Substitutions in a minibinder against a CsgD family regulator

The target is a CsgD family DNA-binding transcriptional regulator from Aureimonas jatrophae, possibly just one domain of it.

Target sequence: MQESQRRSEVELPTVEDMRTAWGMTPAESRLAVLMLKPMSLQDASRHLGISIETARTHLKALFAKTQTNRQAELVIRLLATARQ

Starting minibinder: DDDDDDEDKKAFWALLESIARALKIYRRLERELKKSKDKKKKKILKKALKEVRKILKKLIKILIKYLKRFDDDDDDWDDDDD

Computed backbone of the complex, before any changes:
């Protein structure tokens, strides 16, 4: 908890926080991290080396697990993730 | 030929940090409101929550505009005629 989380007054959630809070798979968590970056889903799929269809499947799973329907809501829910 | 990618990335990160901070404050105020039994303190907390909601609404509108730039299929979710 003490390591890299001391960088700023406001700390973004870590991958581990998001995975634990929402029960994400490793693949879903990799996509979730990229959704917090200024890139499209298509760019994210290229970064991860997966098809756009696979990225959409992960995104739908993230929507289901966070109980959201829109990417903006997903991002907000991820940002609201409590730190462990 | 990319002319503002670095500025957009910095602005997006700052936006996300601002939203995260506002959400943290909002949740803390909600917990304090729920715990409070003092009517005067509740009134102050409700006013504070209203102010933080205004900030969040503005930040979320900006977030939606950024996400529209990244995702062409999901535009017109910005309904800001309040």
């Amino acid at each position: 908890m003490q390591e890299s989380q001391r960088r700023s007054e406001v700390e973004l959630p870590t991958v581990e926080d998001m995975r634990t809070a929402w029960g994400m798979t490793p693949a879903e968590s990799r996509l979730a991290v990229l959704m917090l970056k200024p890139m499209s889903l298509q760019d994210a799929s290229r970064h991860l080396g997966i098809s756009i269809e696979t990225a959409r499947t992960h995104l739908k799973a993230l929507f289901a697990k966070t109980q959201t329907n829109r990417q903006a809501e997903l991002v907000i829910r991820l940002l609201a993730t409590a730190r462990q | 030929d990319d002319d503002d990618d670095d500025e957009d990335k910095k602005a997006f990160w700052a936006l996300l940090e601002s939203i995260a901070r506002a959400l943290k404050i909002y949740r803390r105020l909600e917990r304090e409101l729920k715990k409070s039994k003092d009517k005067k303190k509740k009134k102050i907390l409700k006013k504070a929550l209203k102010e933080v909601r205004k900030i969040l609404k503005k930040l979320i509108k900006i977030l939606i505009k950024y996400l529209k730039r990244f995702d062409d299929d999901d535009d017109d979710w910005d309904d800001d005629d309040d």

All structures and effects described here are computed predictions, and no binding was measured.

1. E17D/L23V/F70M gives a large predicted loss, and the variant cannot be placed reliably on the target. In the starting binder, Glu17 grazes target Val10 and Leu12, Leu23 rests on target Leu79 and Ala80, and Phe70 covers target Pro38, Met39 and Ser40. A shorter side chain at 23 or a missing ring at 70 could weaken the packing, but the effects cannot be separated. The start remains the working design.

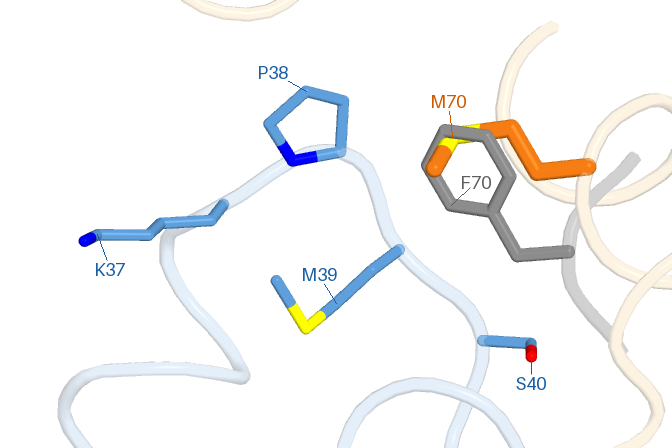
F70M near target Lys37, Pro38, Met39 and Ser40, with the variant laid onto the earlier pose, the old side chain in gray, the new in orange and target residues in blue. Only one of the repeated predictions is pictured each time, with dashes for its possible hydrogen bonds; the text counts only contacts that most of the models share.

2. With E17Q alone, predicted affinity rises. Where the glutamate only brushed the target, the glutamine settles against target Val10. Losing the charge plausibly helps beside a hydrophobic residue flanked by the target's acidic Glu9 and Glu11. This becomes the working design.

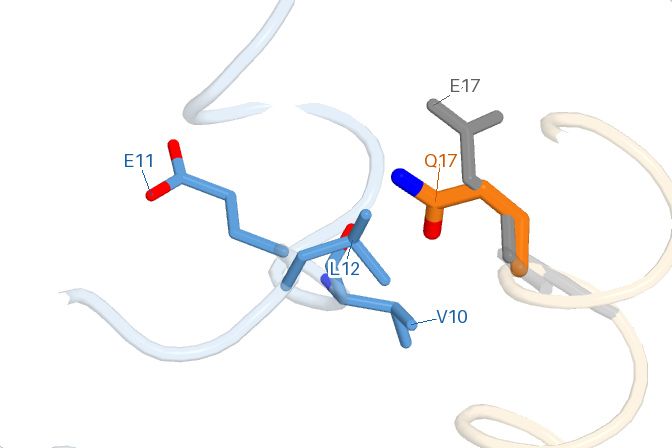
E17Q with target Val10, Glu11 and Leu12.

3. I19V is predicted to destabilize the complex severely, leaving no dependable binding mode. Binder Ile19 lies against target Leu79, and valine is just one carbon smaller. This hydrophobic contact seems to need the full reach of isoleucine, so Ile19 stays.

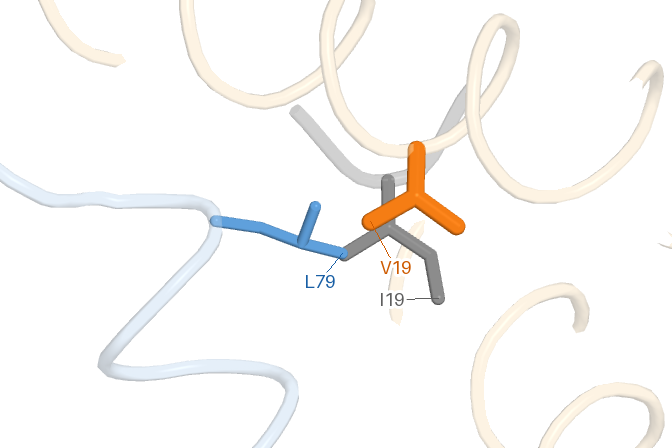
I19V with target Leu79.

4. I60A leaves predicted affinity about the same. Binder Ile60, on the second helix, leans on target Ile76, which alanine hardly reaches. In contrast to position 19, this position apparently gains little from hydrophobic bulk. The working design is unchanged.

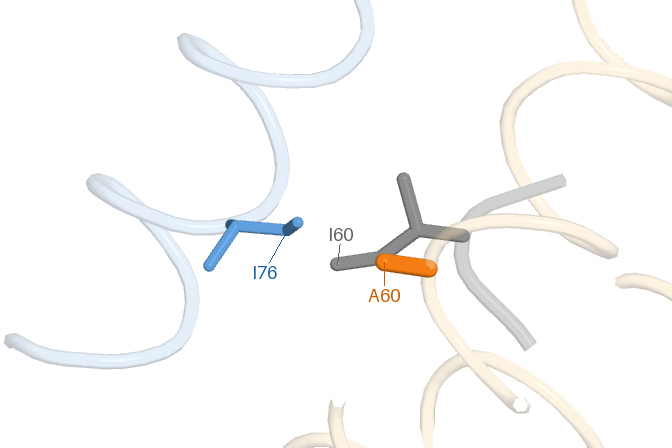
I60A with target Ile76.

5. For L63Q the predicted effect is strongly negative, and no trustworthy complex emerges. Binder Leu63 sits against target Ala72 and Val75. Those side chains offer an amide no hydrogen-bond partner, so burying glutamine there is probably costly. Leu63 is retained.

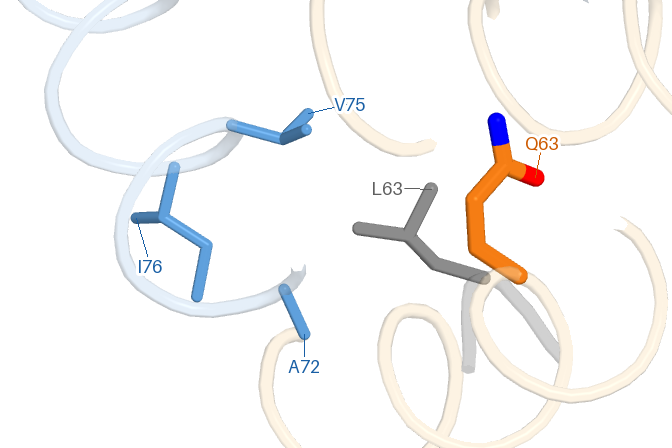
L63Q with target Ala72, Val75 and Ile76.

6. I60T/W77Y brings a predicted gain. Binder Thr60 keeps the contact with target Ile76, while loop position 77 has no lasting contact as either tryptophan or tyrosine. Binder Asp71 also loses its packing against target Ser40. These contacts do not explain the gain, but both substitutions enter the working design.

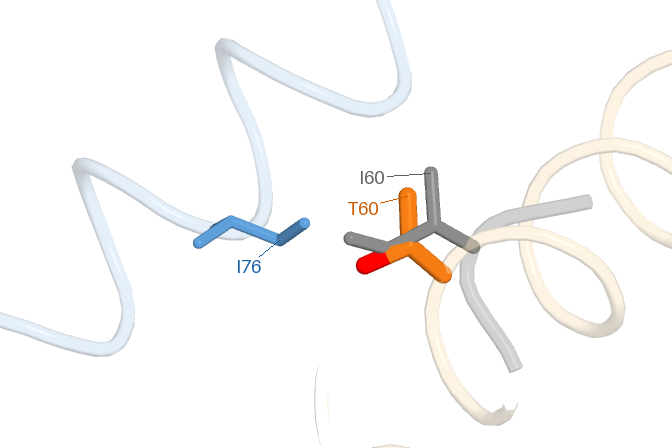
I60T with target Ile76.

7. Predicted affinity falls sharply with Q17D/F70P, which has no credible docked structure. Binder Gln17 was hydrogen bonding to the backbone of target Ser8, and Phe70 was covering target Pro38 through Ser40. Aspartate is shorter and restores a negative charge, while proline tends to disrupt a helix. Either could be responsible, and neither is kept.

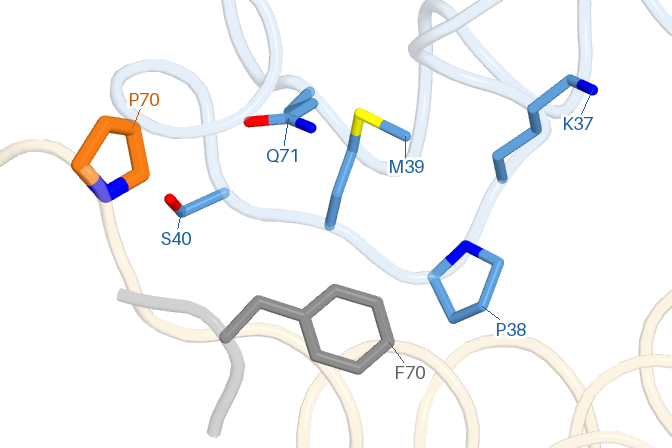
F70P near target Lys37, Pro38, Met39, Ser40 and Gln71, with the variant laid onto the earlier pose.

8. F70L is roughly neutral for predicted affinity. Leucine holds on to target Pro38 and Met39 and gives up Ser40. An aromatic ring therefore looks dispensable here when a suitable hydrophobic side chain replaces it. The working design keeps Phe70.

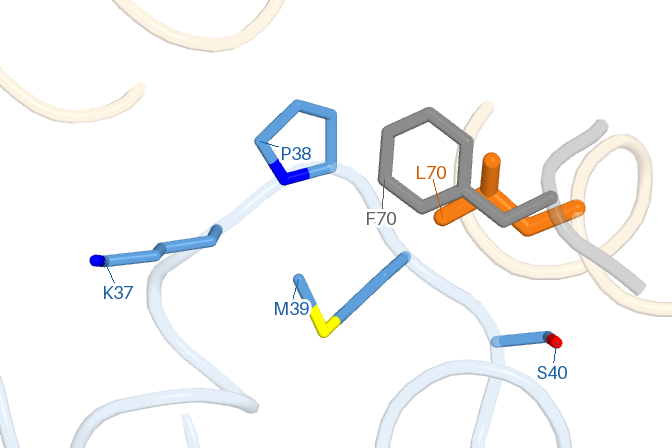
F70L with target Lys37, Pro38, Met39 and Ser40.

9. D71N/D73G is predicted to stabilize the complex. Binder Asp71 only skimmed target Ser40, Leu41 and Gln71. Asn71 fits against Ser40 and hydrogen bonds to the Leu41 backbone and to Gln71, although binder Phe70 lets go of Ser40. An amide can donate hydrogen bonds where a carboxylate cannot, which may explain the gain. Binder position 73 has no stable contact before or after, but glycine could help by loosening the loop. Both are carried forward.

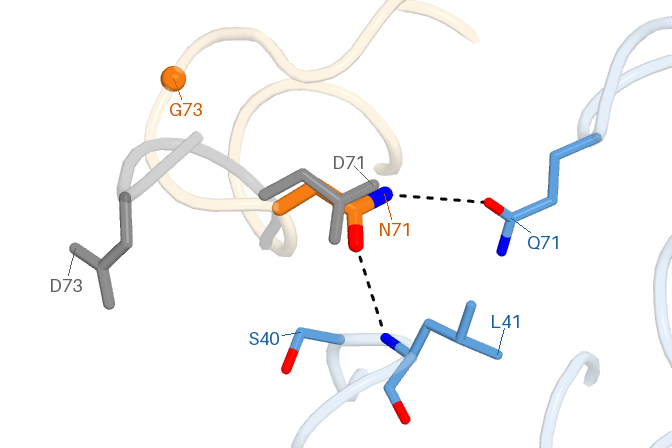
D71N/D73G with target Ser40, Leu41 and Gln71.

10. D4E/T60N makes no appreciable difference to predicted affinity. Binder position 4 stays out of the interface. Thr60 by now has only a glancing contact with target Ile76, and asparagine sits more closely against it, to no evident benefit. Neither substitution is adopted.

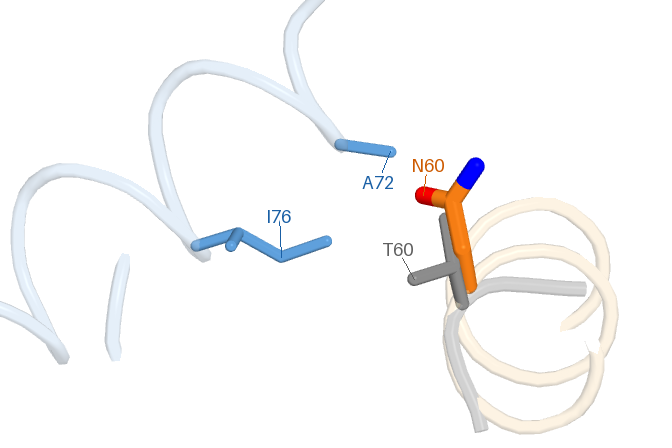
T60N with target Ala72 and Ile76.

11. The predicted effect of W13R/L16V is positive. Binder Trp13 lay against target Glu9, whereas Arg13 lies against target Pro38, with no salt bridge seen. Valine at 16 keeps target Leu79 and trades Leu36 for Leu12, and binder Phe70 loses target Met39. The first helix may sit better with smaller side chains here, though neither substitution can be credited alone. The working design takes both.

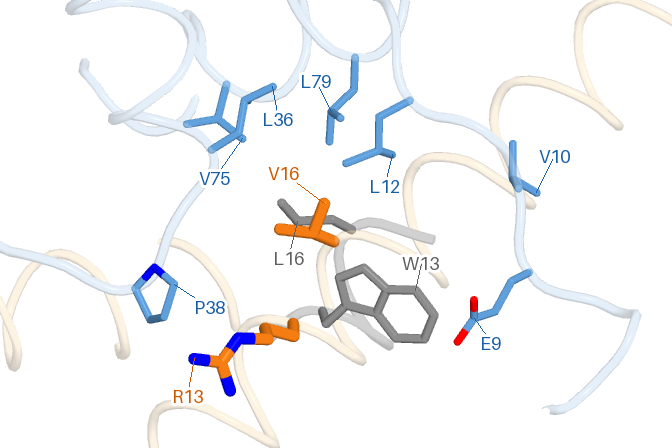
W13R/L16V with target Glu9, Val10, Leu12, Leu36, Pro38 and Leu79.

12. Y77L/D79E yields neither a predicted gain nor a loss. Binder Tyr77 now lies across target Leu41, Leu59 and Phe63, of which leucine keeps only Leu41. Binder Asp79 was just touching target Lys60 and Asn69, while Glu79 contacts target Phe63 and Asn69 and forms a backbone-to-backbone hydrogen bond with the latter. Binder Asp78 gains a hydrogen bond to the target Gln71 backbone. The changes may cancel, or these tail contacts may count for little. The pair is set aside.

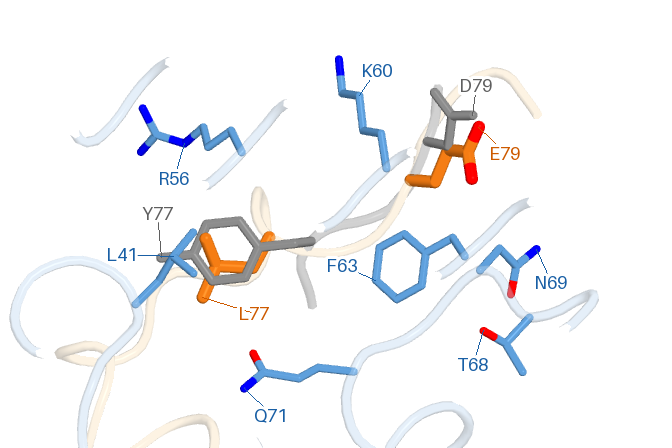
Y77L/D79E with target Leu41, Lys60, Phe63, Asn69 and Gln71.

13. F12Y/Q17L/L67Y produces a steep predicted loss. Binder Tyr12 keeps target Lys37 and Pro38 and hydrogen bonds to the Met35 backbone, but loses the contact phenylalanine had with Leu36. Gln17 was touching target Glu9 and hydrogen bonding to the Val10 backbone, which a leucine side chain cannot do. Tyr67 contacts target Gln71 and Ala72 just as Leu67 did. Binder Ala20, Arg21 and Asn71 also lose their links to target Val10, Ser8 and Ser40, respectively. A weaker hold on the target's N-terminal segment is one likely cause, and none of the three is kept.

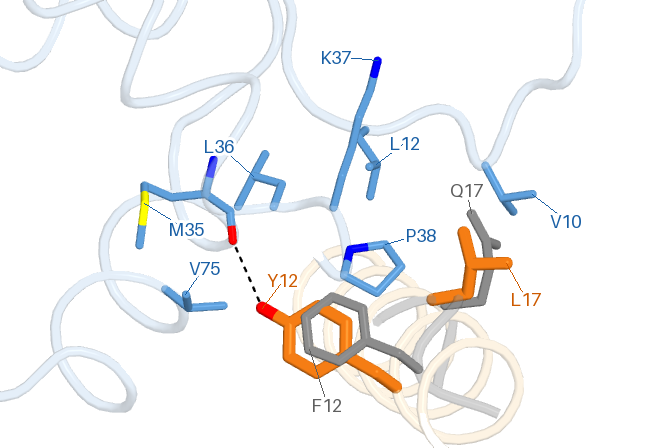
F12Y/Q17L with target Val10, Leu12, Met35, Leu36, Lys37 and Pro38.

14. With R27E/D76P, predicted affinity holds about steady. Binder Arg27 hydrogen bonds to the backbone of target Ala80, while glutamate finds no lasting partner. Binder Asp76 had a salt bridge with target Arg70, and proline instead touches target Leu59, which binder Tyr77 releases. Neither polar contact appears essential, unless the new packing compensates. The working design stays as it is.

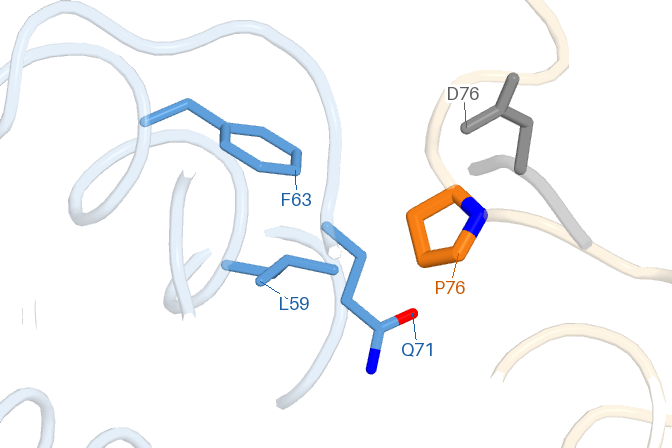
D76P with target Leu59, Phe63 and Gln71, with the old binder laid onto the new pose.

15. V16F/K24L causes a large fall in predicted affinity. Binder Val16 sat against target Leu12 and Leu79, while phenylalanine reaches Leu36, Val75 and Leu79. Its binder neighbors lose out, with Phe12 leaving target Leu36 and Arg13 leaving Pro38. Leu24 also drops the faint contact lysine had with target Val10. The ring at 16 may crowd the interface, though it is not tested alone. Both are discarded.

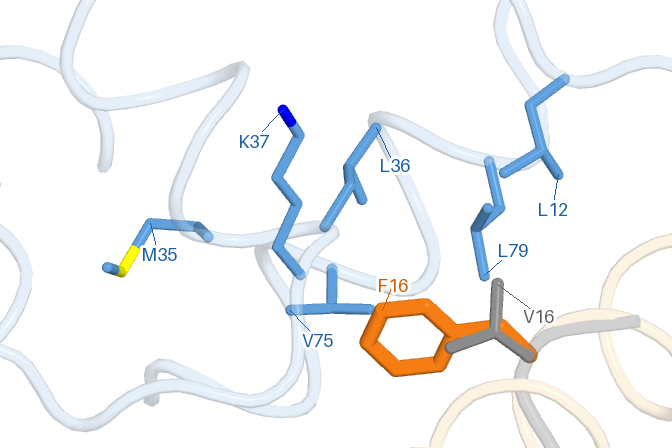
V16F with target Leu12, Leu36, Val75 and Leu79.

16. Q17K/F70H is predicted to destabilize the complex. Binder Lys17 only grazes target Val10, giving up glutamine's backbone hydrogen bond and its contact with Glu9. His70 leaves target Pro38 and barely reaches Ser40. Binder Arg21 loses its hydrogen bond to the target Ser8 backbone, and a new salt bridge from binder Asp81 to target Arg70 does not rescue the variant. Both the amide at 17 and the nonpolar surface at 70 may be missed, and both are retained.

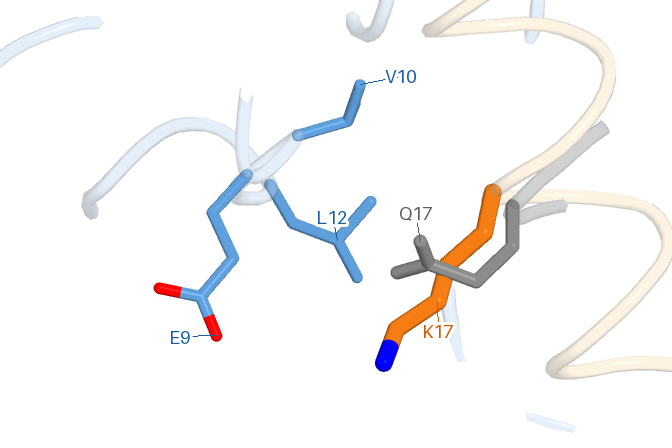
Q17K with target Glu9, Val10 and Leu12.

17. Predicted affinity rises with D1S/T60N/I64T. Binder position 1 remains clear of the target, and Asn60 again sits closer to target Ile76 than threonine did. Thr64 only brushes target Ala72, where isoleucine was in firm contact. T60N brought no gain alongside D4E in round 10, so the other substitutions or the combination probably matter, but the contacts do not show how. All three join the working design.

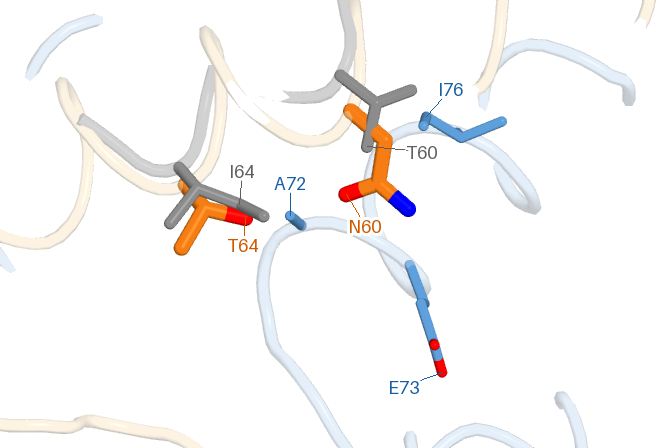
T60N/I64T with target Ala72, Glu73 and Ile76.

18. D8A/F70I has essentially no predicted effect. Binder position 8 makes no persistent contact either way. Isoleucine at 70 shifts the contact from target Pro38 to Met39 and Ser40, again suggesting that a branched hydrophobic residue can stand in for phenylalanine. The pair is not adopted.

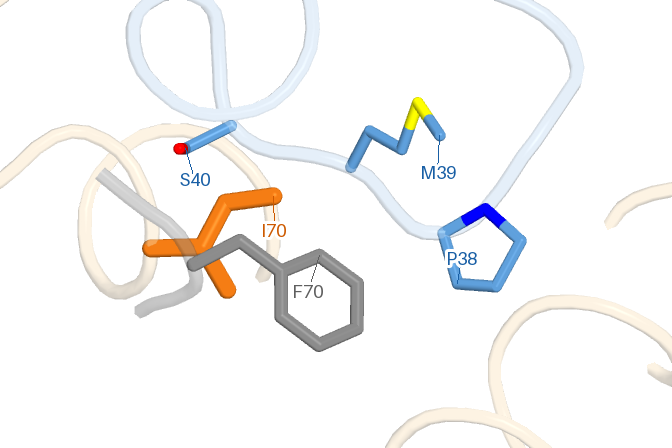
F70I with target Pro38, Met39 and Ser40.

The best design overall is the one from round 17, carrying D1S/W13R/L16V/E17Q/I60N/I64T/D71N/D73G/W77Y. Its predicted affinity is far above that of the start, and its interface is modelled with confidence.

Final minibinder: SDDDDDEDKKAFRALVQSIARALKIYRRLERELKKSKDKKKKKILKKALKEVRKILKKLNKILTKYLKRFNDGDDDYDDDDD

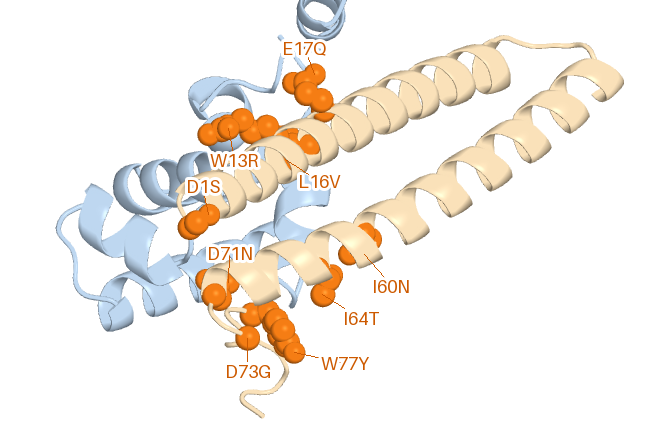
The whole final complex, with the target in pale blue, the binder in pale orange and side chains that differ from the start as orange spheres.

Against this target, the predictions favor hydrophobic side chains of the right size on the helix bearing Ala72, Val75, Ile76 and Leu79. The clearest cases are binder Ile19 and Leu63, where shortening the first or making the second polar gives a large predicted loss. Binder Val16, Leu23 and Leu67 complete that surface, and Phe12 covers target Leu36 through Pro38. Phe16, Val23, Tyr67 and Tyr12 each appear only in combinations with large predicted losses, so they are suspect without being individually ruled out.

At the edges, the predictions favor neutral amides that reach the target backbone: binder Gln17 by target Val10 and, with less direct evidence, Asn71 by target Leu41. Glutamine beats glutamate at 17, and every variant with aspartate, leucine or lysine there loses ground, always alongside other substitutions. Binder position 70, facing the target's Pro38 loop, accepts phenylalanine, leucine or isoleucine, while methionine, proline and histidine occur only in losing combinations.

Binder position 60 tolerates small or polar residues, and rearranging the contacts of the acidic tail changes little. The predictions give most reason to preserve the snug hydrophobic center and the amides around it, and to be wary of adding bulk or polarity in that center.